The target is the thiol-disulfide oxidoreductase DCC from Gammaproteobacteria, or possibly one domain of it. The site spans helices, loops and a short strand, mixing hydrophobic side chains with charged ones.

Target sequence: MGNNNKKTIKVYYNSACPVCNAGIKNQKSKMANCEIDWKDVHTQLGIHNEVSPDLEFVRKRLHAVNEKGEIKVGIEAFEVIWRHSPNEHWKAKLISLPIIKQISIFLYNTFAWFLYKWNLRKHHW

The starting binder is a 113-residue nanobody: DVQLQASGGGSVQAGGSLRLSCVASQNIADFSEVGWYRQVPGSQRERVALIAGEYKDYAGSVEGRFTISRDNAKNSIYLQMNNLKPEDSAVYYCRAFRKTEYWGQGTQVTVSS

Backbone model:
């Protein structure tokens, strides 16, 4: 009895942010595309409503839907992506450790805040 | 089916404080996003504050004055509103999101000069 139940995970990103878009393009190059549905909230109007009614919040933080259909935000969204990247499973395990997770959350939130402010100053959307 | 019960509204003079509470019928830890919105008659609902995972976000007009929090053990979401201004008068709604959004019935906040 072979059970090969593939679950497509979904990742919601903002291509209007050049740094974010470049990071997503790099991540796509590391992975088989069969398990990830990459959704661009900049070009696909209204698609953000699948994970949040607040488009600006989806622009501020990465969102993903895992294989169980659960919505994950920020570092937890990165964990979902890295679990599905062949050579990055170790990153997913590392950020799952309690202390490392908290440090990662702090660093990510700081970086994302600066990046969001920079994007607004540059009028990328 | 998820039900949200909002409470804690009332009338207060400018500069005063109120604490809004929202109790959910199910485990709020399972929601990807919880928050507070407000609406003045004739306007669209606007975001006041939200929590998603470890992230909190506030509208610019309330930053530094309002604090959102959640207590997963009590299935409750709170909004501490300090230094209230007449422009904060509105109906405040709690919201929870898990694939779809769920709204509370709203609680009226009235700030007099």
């Amino acid at each position: 009895m072979g059970n090969n139940n593939k679950k497509t995970i979904k990742v919601y990103y903002n291509s209007a942010c050049p740094v974010c878009n470049a990071g997503i393009k790099n991540q796509k190059s590391k992975m088989a595309n069969c398990e990830i549905d990459w959704k661009d909230v900049h070009t696909q109007l209204g698609i953000h409503n699948e994970v949040s009614p607040d488009l600006e919040f989806v622009r501020k933080r990465l969102h993903a839907v895992n294989e169980k259909g659960e919505i994950k935000v920020g570092i937890e969204a990165f964990e979902v992506i890295w679990r599905h990247s062949p050579n990055e499973h170790w990153k997913a395990k590392l950020i799952s450790l309690p202390i490392i997770k908290q440090i990662s959350i702090f660093l990510y939130n700081t970086f994302a805040w600066f990046l969001y402010k920079w994007n607004l100053r540059k009028h990328h959307w | 089916d998820v039900q949200l019960q909002a409470s804690g509204g009332g009338s207060v003079q400018a500069g005063g404080s109120l604490r809004l509470s929202c109790v959910a019928s199910q485990n709020i830890a399972d929601f990807s996003e919880v928050g507070w919105y407000r609406q003045v008659p004739g306007s669209q609902r606007e975001r006041v504050a939200l929590i998603a995972g470890e992230y909190k976000d506030y509208a610019g007009s309330v930053e530094g004055r309002f604090t959102i929090s959640r207590d997963n053990a009590k299935n409750s979401i709170y909004l501490q509103m300090n230094n209230l201004k007449p422009e904060d008068s509105a109906v405040y709604y709690c919201r929870a999101f898990r694939k779809t959004e769920y709204w509370g019935q709203g609680t009226q906040v009235t700030v007099s000069s």

Numbering runs sequentially along each chain and follows no antibody scheme. Every structure and binding outcome here is a computational prediction, and none comes from an experiment.

At the start, the binder's CDR1 and CDR3 loops meet the target's E50 to P53 stretch and its strand residue I71. CDR2 lies against target F57, K60, R61 and I105. Each step mutates the reference, meaning the best design so far, and is compared with it.

## Step 1: Y55F+D57Y+F97L

What does Y55F+D57Y+F97L do to the starting design? It is predicted to bind far more weakly.

In the binder's CDR2, Y55 rests against target F57 and R61, while D57 forms a salt bridge with target K60. In CDR3, F97 covers target E50 to P53 and I71. The mutations remove a hydroxyl, a negative charge and the CDR3 ring together. No reliable binding pose emerges, and the cost cannot be divided among them.

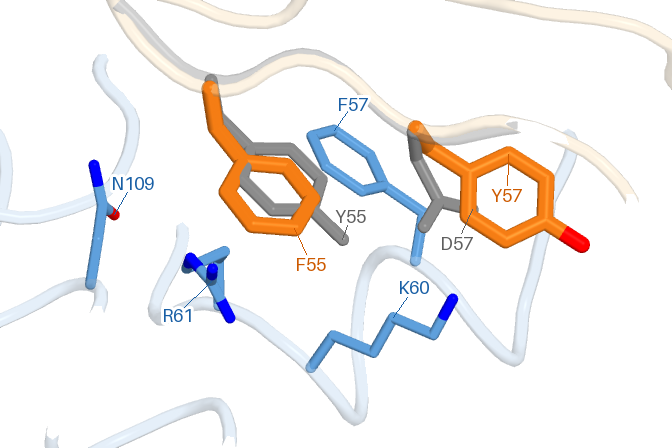
Y55F and D57Y are laid onto the reference pose near target F57, K60 and R61, with old side chains in gray, new ones in orange and target residues in blue. These views use one predicted model apiece and draw its polar contacts as dashes; the discussion ignores those that don't recur across predictions.

## Step 2: S32G+Y55R+F97P

How does S32G+Y55R+F97P fare, with a mutation in each CDR? It ranks much worse.

Glycine removes the small side chain that meets target I71, arginine brings positive charge near target R61, and proline replaces a broad aromatic face while constraining the backbone. Any of these could matter, but the variant cannot be placed on the target with confidence.

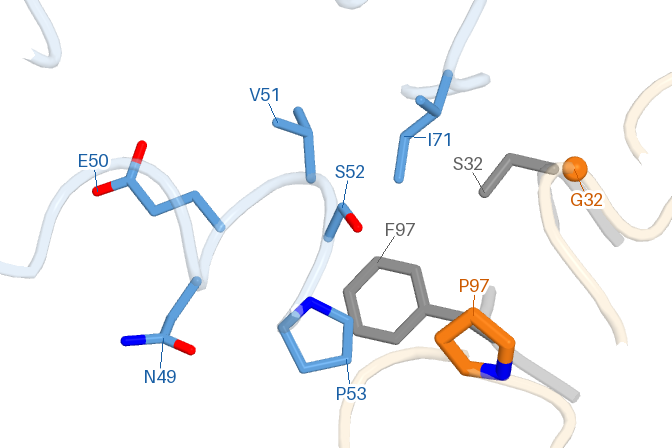
F97P and S32G are overlaid on the reference pose beside target N49 to P53 and I71.

## Step 3: S32N

What about S32N alone, in CDR1? Predicted binding is essentially unchanged, so the starting design remains the reference.

Asparagine sits against target I71 just as serine does, while binder F97 loses its contact with target E50. The position appears to have room for a slightly larger neutral, polar side chain.

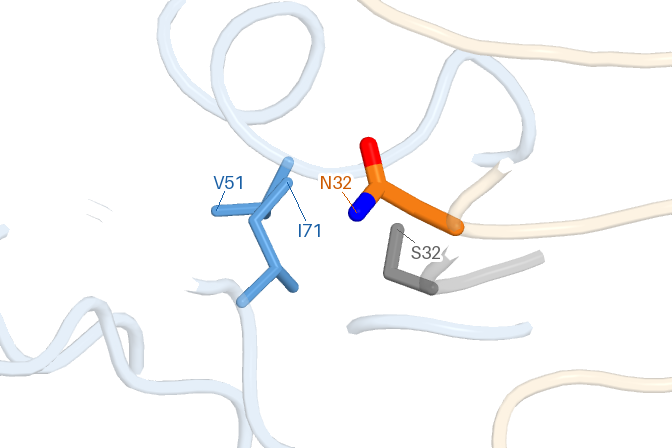
S32N is shown with target V51 and I71.

## Step 4: E54N+R95V+F97S

Does E54N+R95V+F97S help or hurt? It is expected to hurt badly.

In the reference, CDR2's E54 lies against target I105, and CDR3's R95 and F97 both meet target P53. Valine and serine are much shorter than the residues they replace, so CDR3 plausibly loses its reach over that loop. The variant has no dependable pose in which to check this.

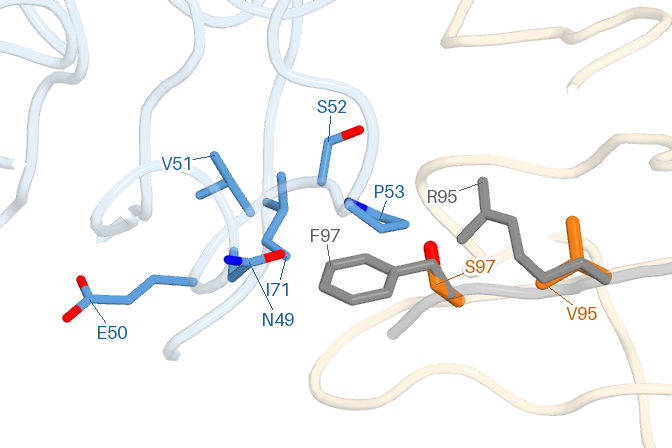
F97S and R95V are placed on the reference pose near target N49 to P53 and I71.

## Step 5: S32E+K99R

Where does S32E+K99R land? It ranks far worse than the reference.

Binder S32 contacts target I71, while K99 in CDR3 only grazes target E50, G69 and I71. A charged glutamate may sit poorly beside the hydrophobic isoleucine, or arginine's bulkier tip may interfere. The new pose is uncertain, and these modest contacts do not readily explain so large a drop.

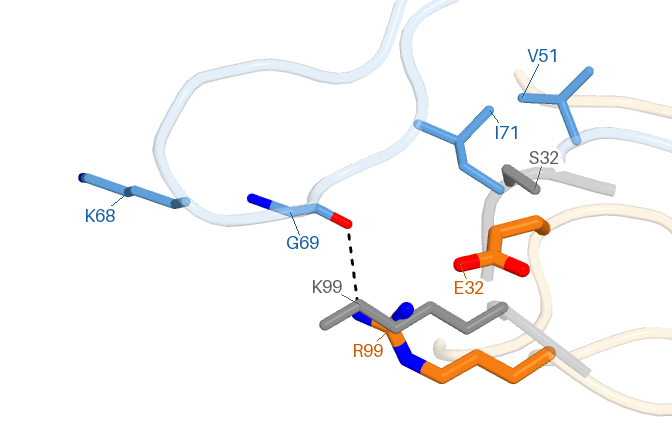
S32E and K99R appear with target V51, K68, G69 and I71.

## Step 6: L50K+Y55R

What happens when CDR2 receives L50K+Y55R? The pair is predicted to diminish binding sharply.

Binder L50 and Y55 both press against the ring of target F57. Their replacements put positive charges on that hydrophobic patch, close to the already positive target K60 and R61. Lost packing and repulsion are likely reasons why no convincing complex forms in the model.

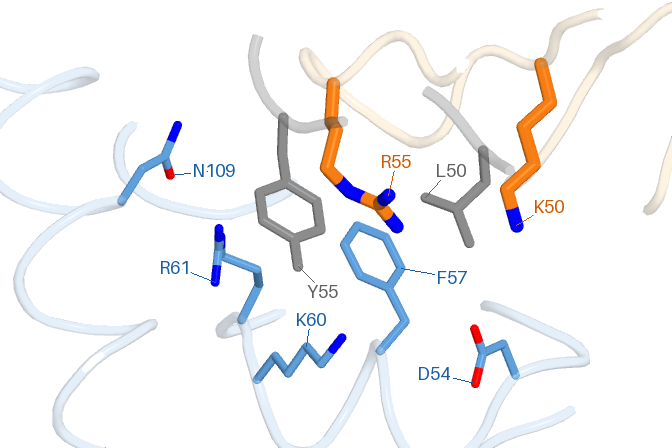
Y55R and L50K are drawn with target D54, F57, K60 and R61.

## Step 7: E54S+F97W

How does E54S+F97W compare? It is predicted to bind more weakly.

Serine only brushes target E76 and I105, where glutamate rested firmly on I105. Tryptophan keeps target E50, V51 and I71 but gives up S52 and P53, and the binder shifts. Binder S32 gains contact with target E70 and a hydrogen bond to the I71 backbone. However, binder E33 loses its hydrogen bond to target S52, and binder D57 stops packing against target K60. Either mutation could drive the shift.

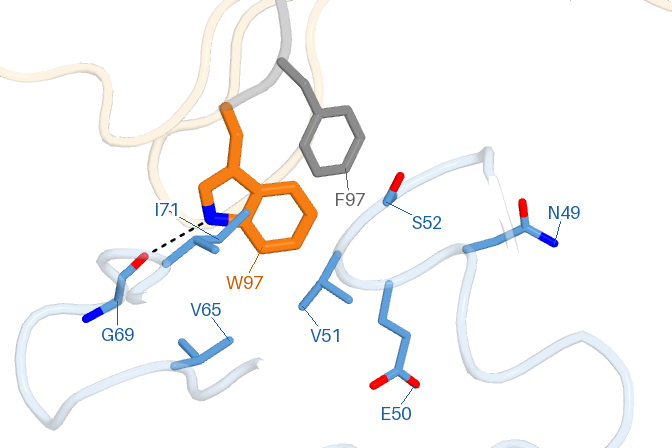
F97W is shown among target E50, V51, S52 and I71.

## Step 8: E33A+K99G

What comes of trimming side chains with E33A+K99G? Predicted binding becomes much weaker, with no settled pose.

E33 in CDR1 hydrogen-bonds to target S52, which alanine's methyl group cannot do. Binder K99 makes only glancing contacts, so the missing bond is the likelier cause, although glycine could also loosen CDR3.

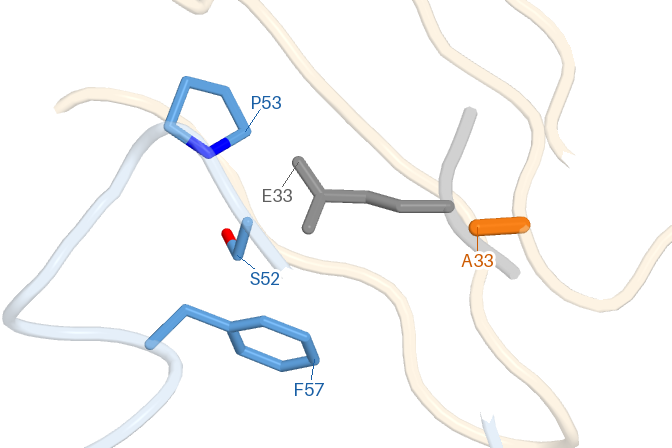
E33A appears beside target S52, P53 and F57.

## Step 9: D57F+K99R

Which way does D57F+K99R move the design? It is expected to hurt severely, leaving the binder's placement unresolved.

Phenylalanine cannot replace the salt bridge from binder D57 to target K60, much as tyrosine cannot in step 1. That suggests the acid matters, but K99R also features in step 5's large drop and may share the blame.

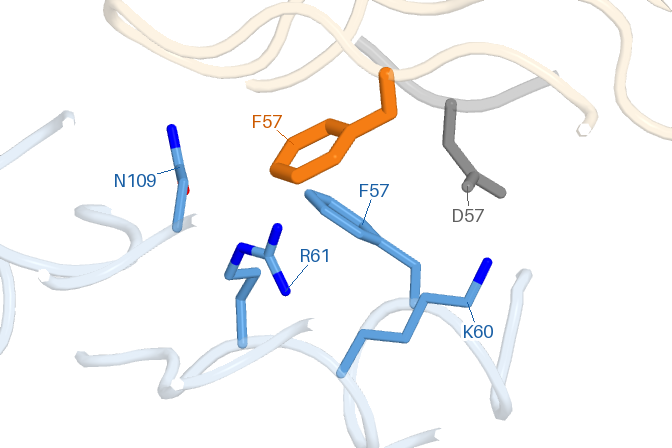
Binder mutation D57F is drawn near target F57, K60 and R61.

## Step 10: Y55I+D57T

How do the branched side chains of Y55I+D57T perform? They rank far worse.

Isoleucine is hydrophobic but lacks the flat ring that binder Y55 lays against target F57 and R61. Threonine is polar but offers target K60 no opposite charge. With no trustworthy pose, the inference is that CDR2 needs the ring, the charge or both.

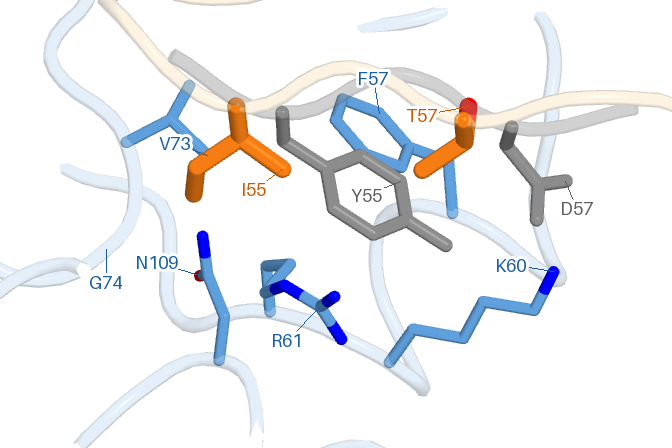
Y55I and D57T are shown with target F57, K60, R61 and V73.

## Step 11: E33Q+V34T+F97W

What is the effect of E33Q+V34T+F97W? The variant is predicted to bind more tightly and becomes the reference.

Binder Q33 keeps the hydrogen bond to target S52 and adds packing against P53, so this position seems not to need a charge. Binder W97 covers target V51, S52, P53 and I71, though not E50. Position 34 in CDR1 makes no lasting contact before or after.

Unlike in step 7, tryptophan stays on target S52 and P53. Its value appears to depend on the accompanying mutations, and no single change can take the credit.

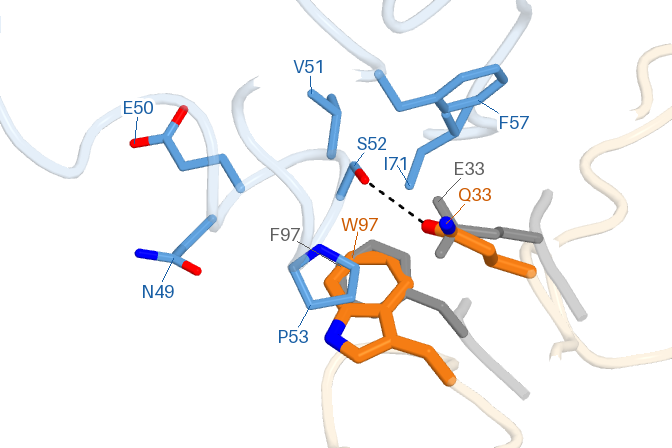
F97W and E33Q are drawn with target N49 to P53, F57 and I71.

## Step 12: G53Q

What does G53Q do in CDR2? It is predicted to boost binding and is carried forward.

Glycine has no stable contact with the target, whereas glutamine reaches lightly to target I71, V73 and E76. Binder Y55 also gains packing against target F57 relative to the previous reference. The benefit belongs to this lone mutation, and may come from both extending toward the strand and settling the neighboring tyrosine.

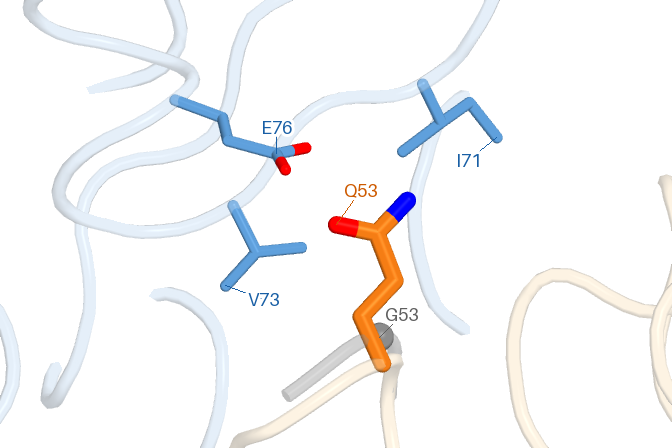
G53Q appears with target I71, V73 and E76.

## Step 13: A52R+Y55A

How does CDR2 respond to A52R+Y55A? The design ranks much worse and has no clear pose.

By now, binder Y55 nestles among target F57, R61, V73, G74, I105, Y108 and N109, and hydrogen-bonds to the I75 backbone. Alanine cannot fill that space. Meanwhile, arginine probably crowds the spot where the small binder A52 meets target F57.

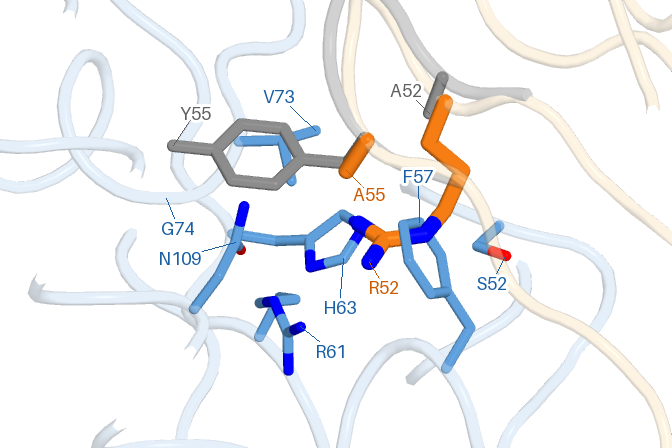
Y55A and A52R are superimposed on the reference pose near target F57, R61, V73 and G74.

## Step 14: E54Q+K99G

Is E54Q+K99G a gain or a loss? It is expected to help, and both mutations join the reference.

Binder E54 has a salt bridge with target K101 but also sits close to the negative target E76. Glutamine gives up the bridge, replaces the like-charge pairing with a hydrogen bond to E76, and stays against target I105. Glycine at binder position 99 sheds only a faint touch on target G69. Relieving repulsion is a plausible explanation, though the mutations are not tested separately.

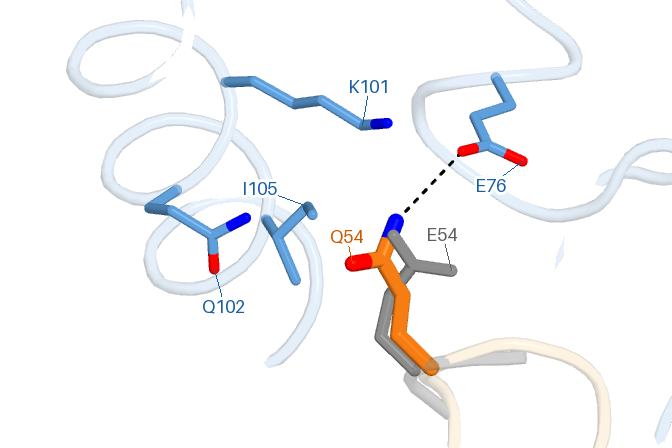
E54Q is shown beside target E76, K101, Q102 and I105.

## Step 15: T34V+Q54G+E101Q

What follows from T34V+Q54G+E101Q? This variant is predicted to bind far more weakly.

Glycine loses both the hydrogen bond to target E76 and the packing against I105. Next door, binder Q53 loses a hydrogen bond that it makes to the target's V73 backbone in the reference. CDR3's new Q101 gains contact with target P53, and binder position 34 still has no steady partner. The CDR2 losses seem the likeliest cause.

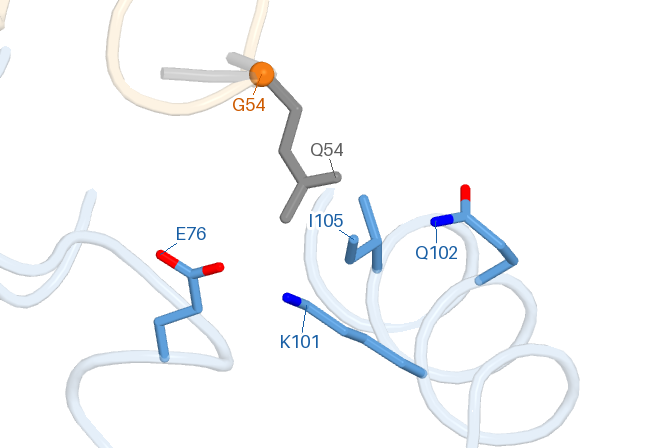
Q54G is drawn with target E76, K101, Q102 and I105.

## Step 16: S32N+R95K

Where does S32N+R95K leave the design? It ranks better and becomes the reference.

Binder S32 only skims target I71 at this stage, and asparagine makes fuller contact. Lysine at binder position 95 preserves arginine's positive charge and its packing against target P53. S32N makes no real difference in step 3, so the gain could reflect its changed surroundings, the lysine or both.

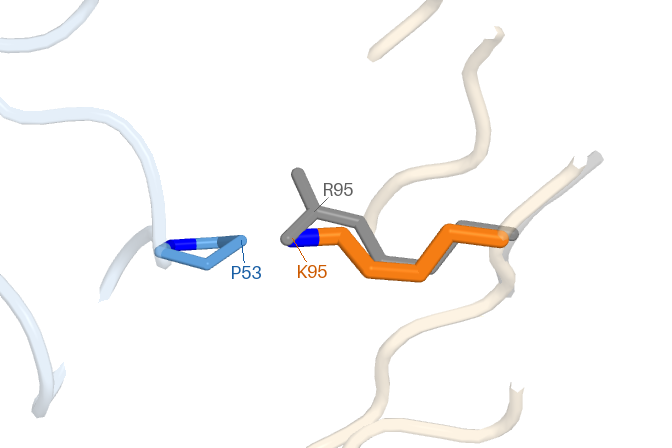
R95K appears next to target P53.

## Step 17: D57P+Y58K

What does D57P+Y58K bring to CDR2? It is predicted to diminish binding greatly, and no reliable pose remains.

Binder D57 lies against target F57 and K60 and pairs with the lysine's charge. Proline removes that pairing and restricts the backbone. Binder Y58 only brushes target K60, but a lysine there could add repulsion.

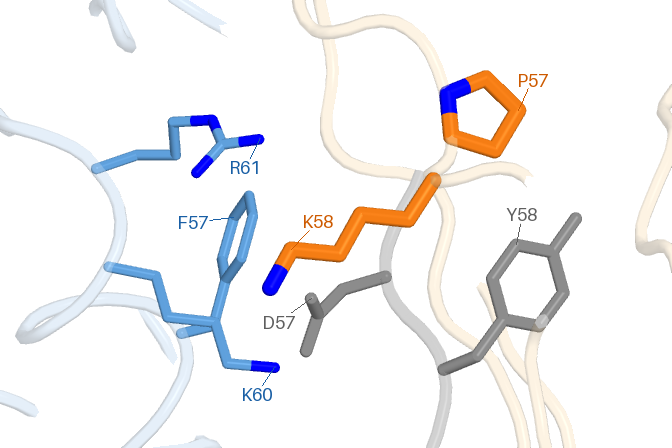
D57P and Y58K are laid over the reference pose by target F57, K60 and R61.

## Step 18: Y55L+W97L

How do the leucines of Y55L+W97L fare? They rank far worse, and the binder cannot be positioned with any certainty.

Binder Y55 fills its pocket and hydrogen-bonds to target E76 and the I75 backbone, while binder W97 spans target E50 to P53 and I71. Leucine offers less surface and no side-chain hydrogen bonds, suggesting that hydrophobicity alone falls short at one or both positions.

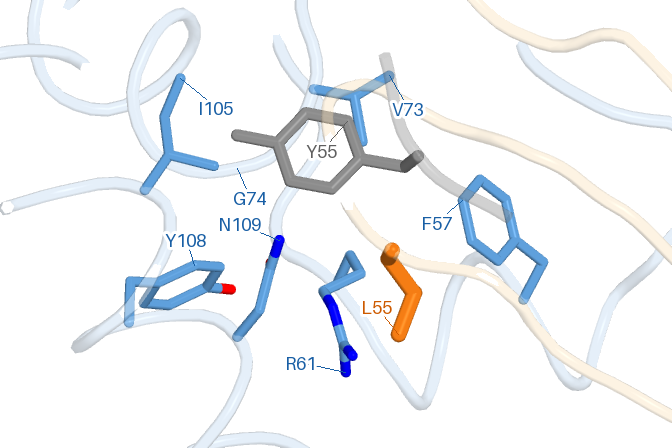
Y55L is shown among target F57, R61, V73, G74, I105, Y108 and N109.

## What this target wants

The best design is the reference from step 16, carrying S32N+E33Q+V34T+G53Q+E54Q+R95K+F97W+K99G. It ranks far better than the start, and its interface is predicted with confidence.

Final sequence: DVQLQASGGGSVQAGGSLRLSCVASQNIADFNQTGWYRQVPGSQRERVALIAQQYKDYAGSVEGRFTISRDNAKNSIYLQMNNLKPEDSAVYYCKAWRGTEYWGQGTQVTVSS

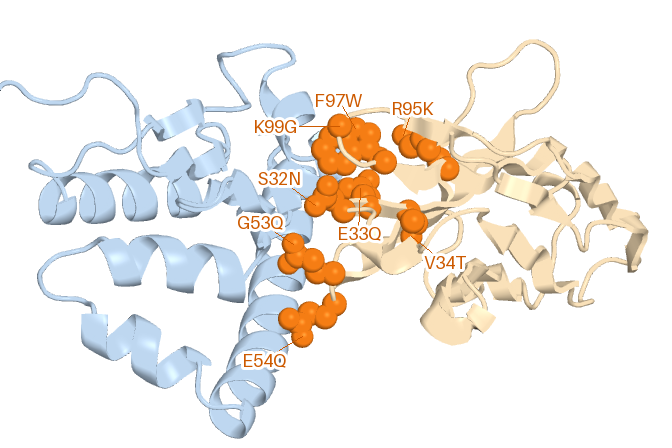
The final complex shows the target in pale blue and the binder in pale orange, with side chains that differ from the start as orange spheres.

The predictions favor aromatic anchors in CDR2 and CDR3: tyrosine at binder position 55, in the pocket beside target F57 and R61, and a large ring at 97, over target E50 to P53 and I71. Binder L50 and the small A52 add hydrophobic contact with target F57, and a long side chain at 95 meets target P53.

Around these anchors, the predictions favor neutral amides. Binder N32 rests on target I71, while binder Q33, Q53 and Q54 hydrogen-bond respectively to target S52, the backbone of I71 and V73, and E76. Charge appears useful where it has a partner, especially binder D57 with target K60. The framework's R47 and E63 also form salt bridges, with target D54 and K117 respectively, though neither is tested by mutation.

Most of the evidence comes from combined mutations, but it points to avoiding nonaromatic residues at binder positions 55 and 97, loss of the acid at 57, very short side chains at 33 and 54, and new positive charges facing target F57, K60 and R61.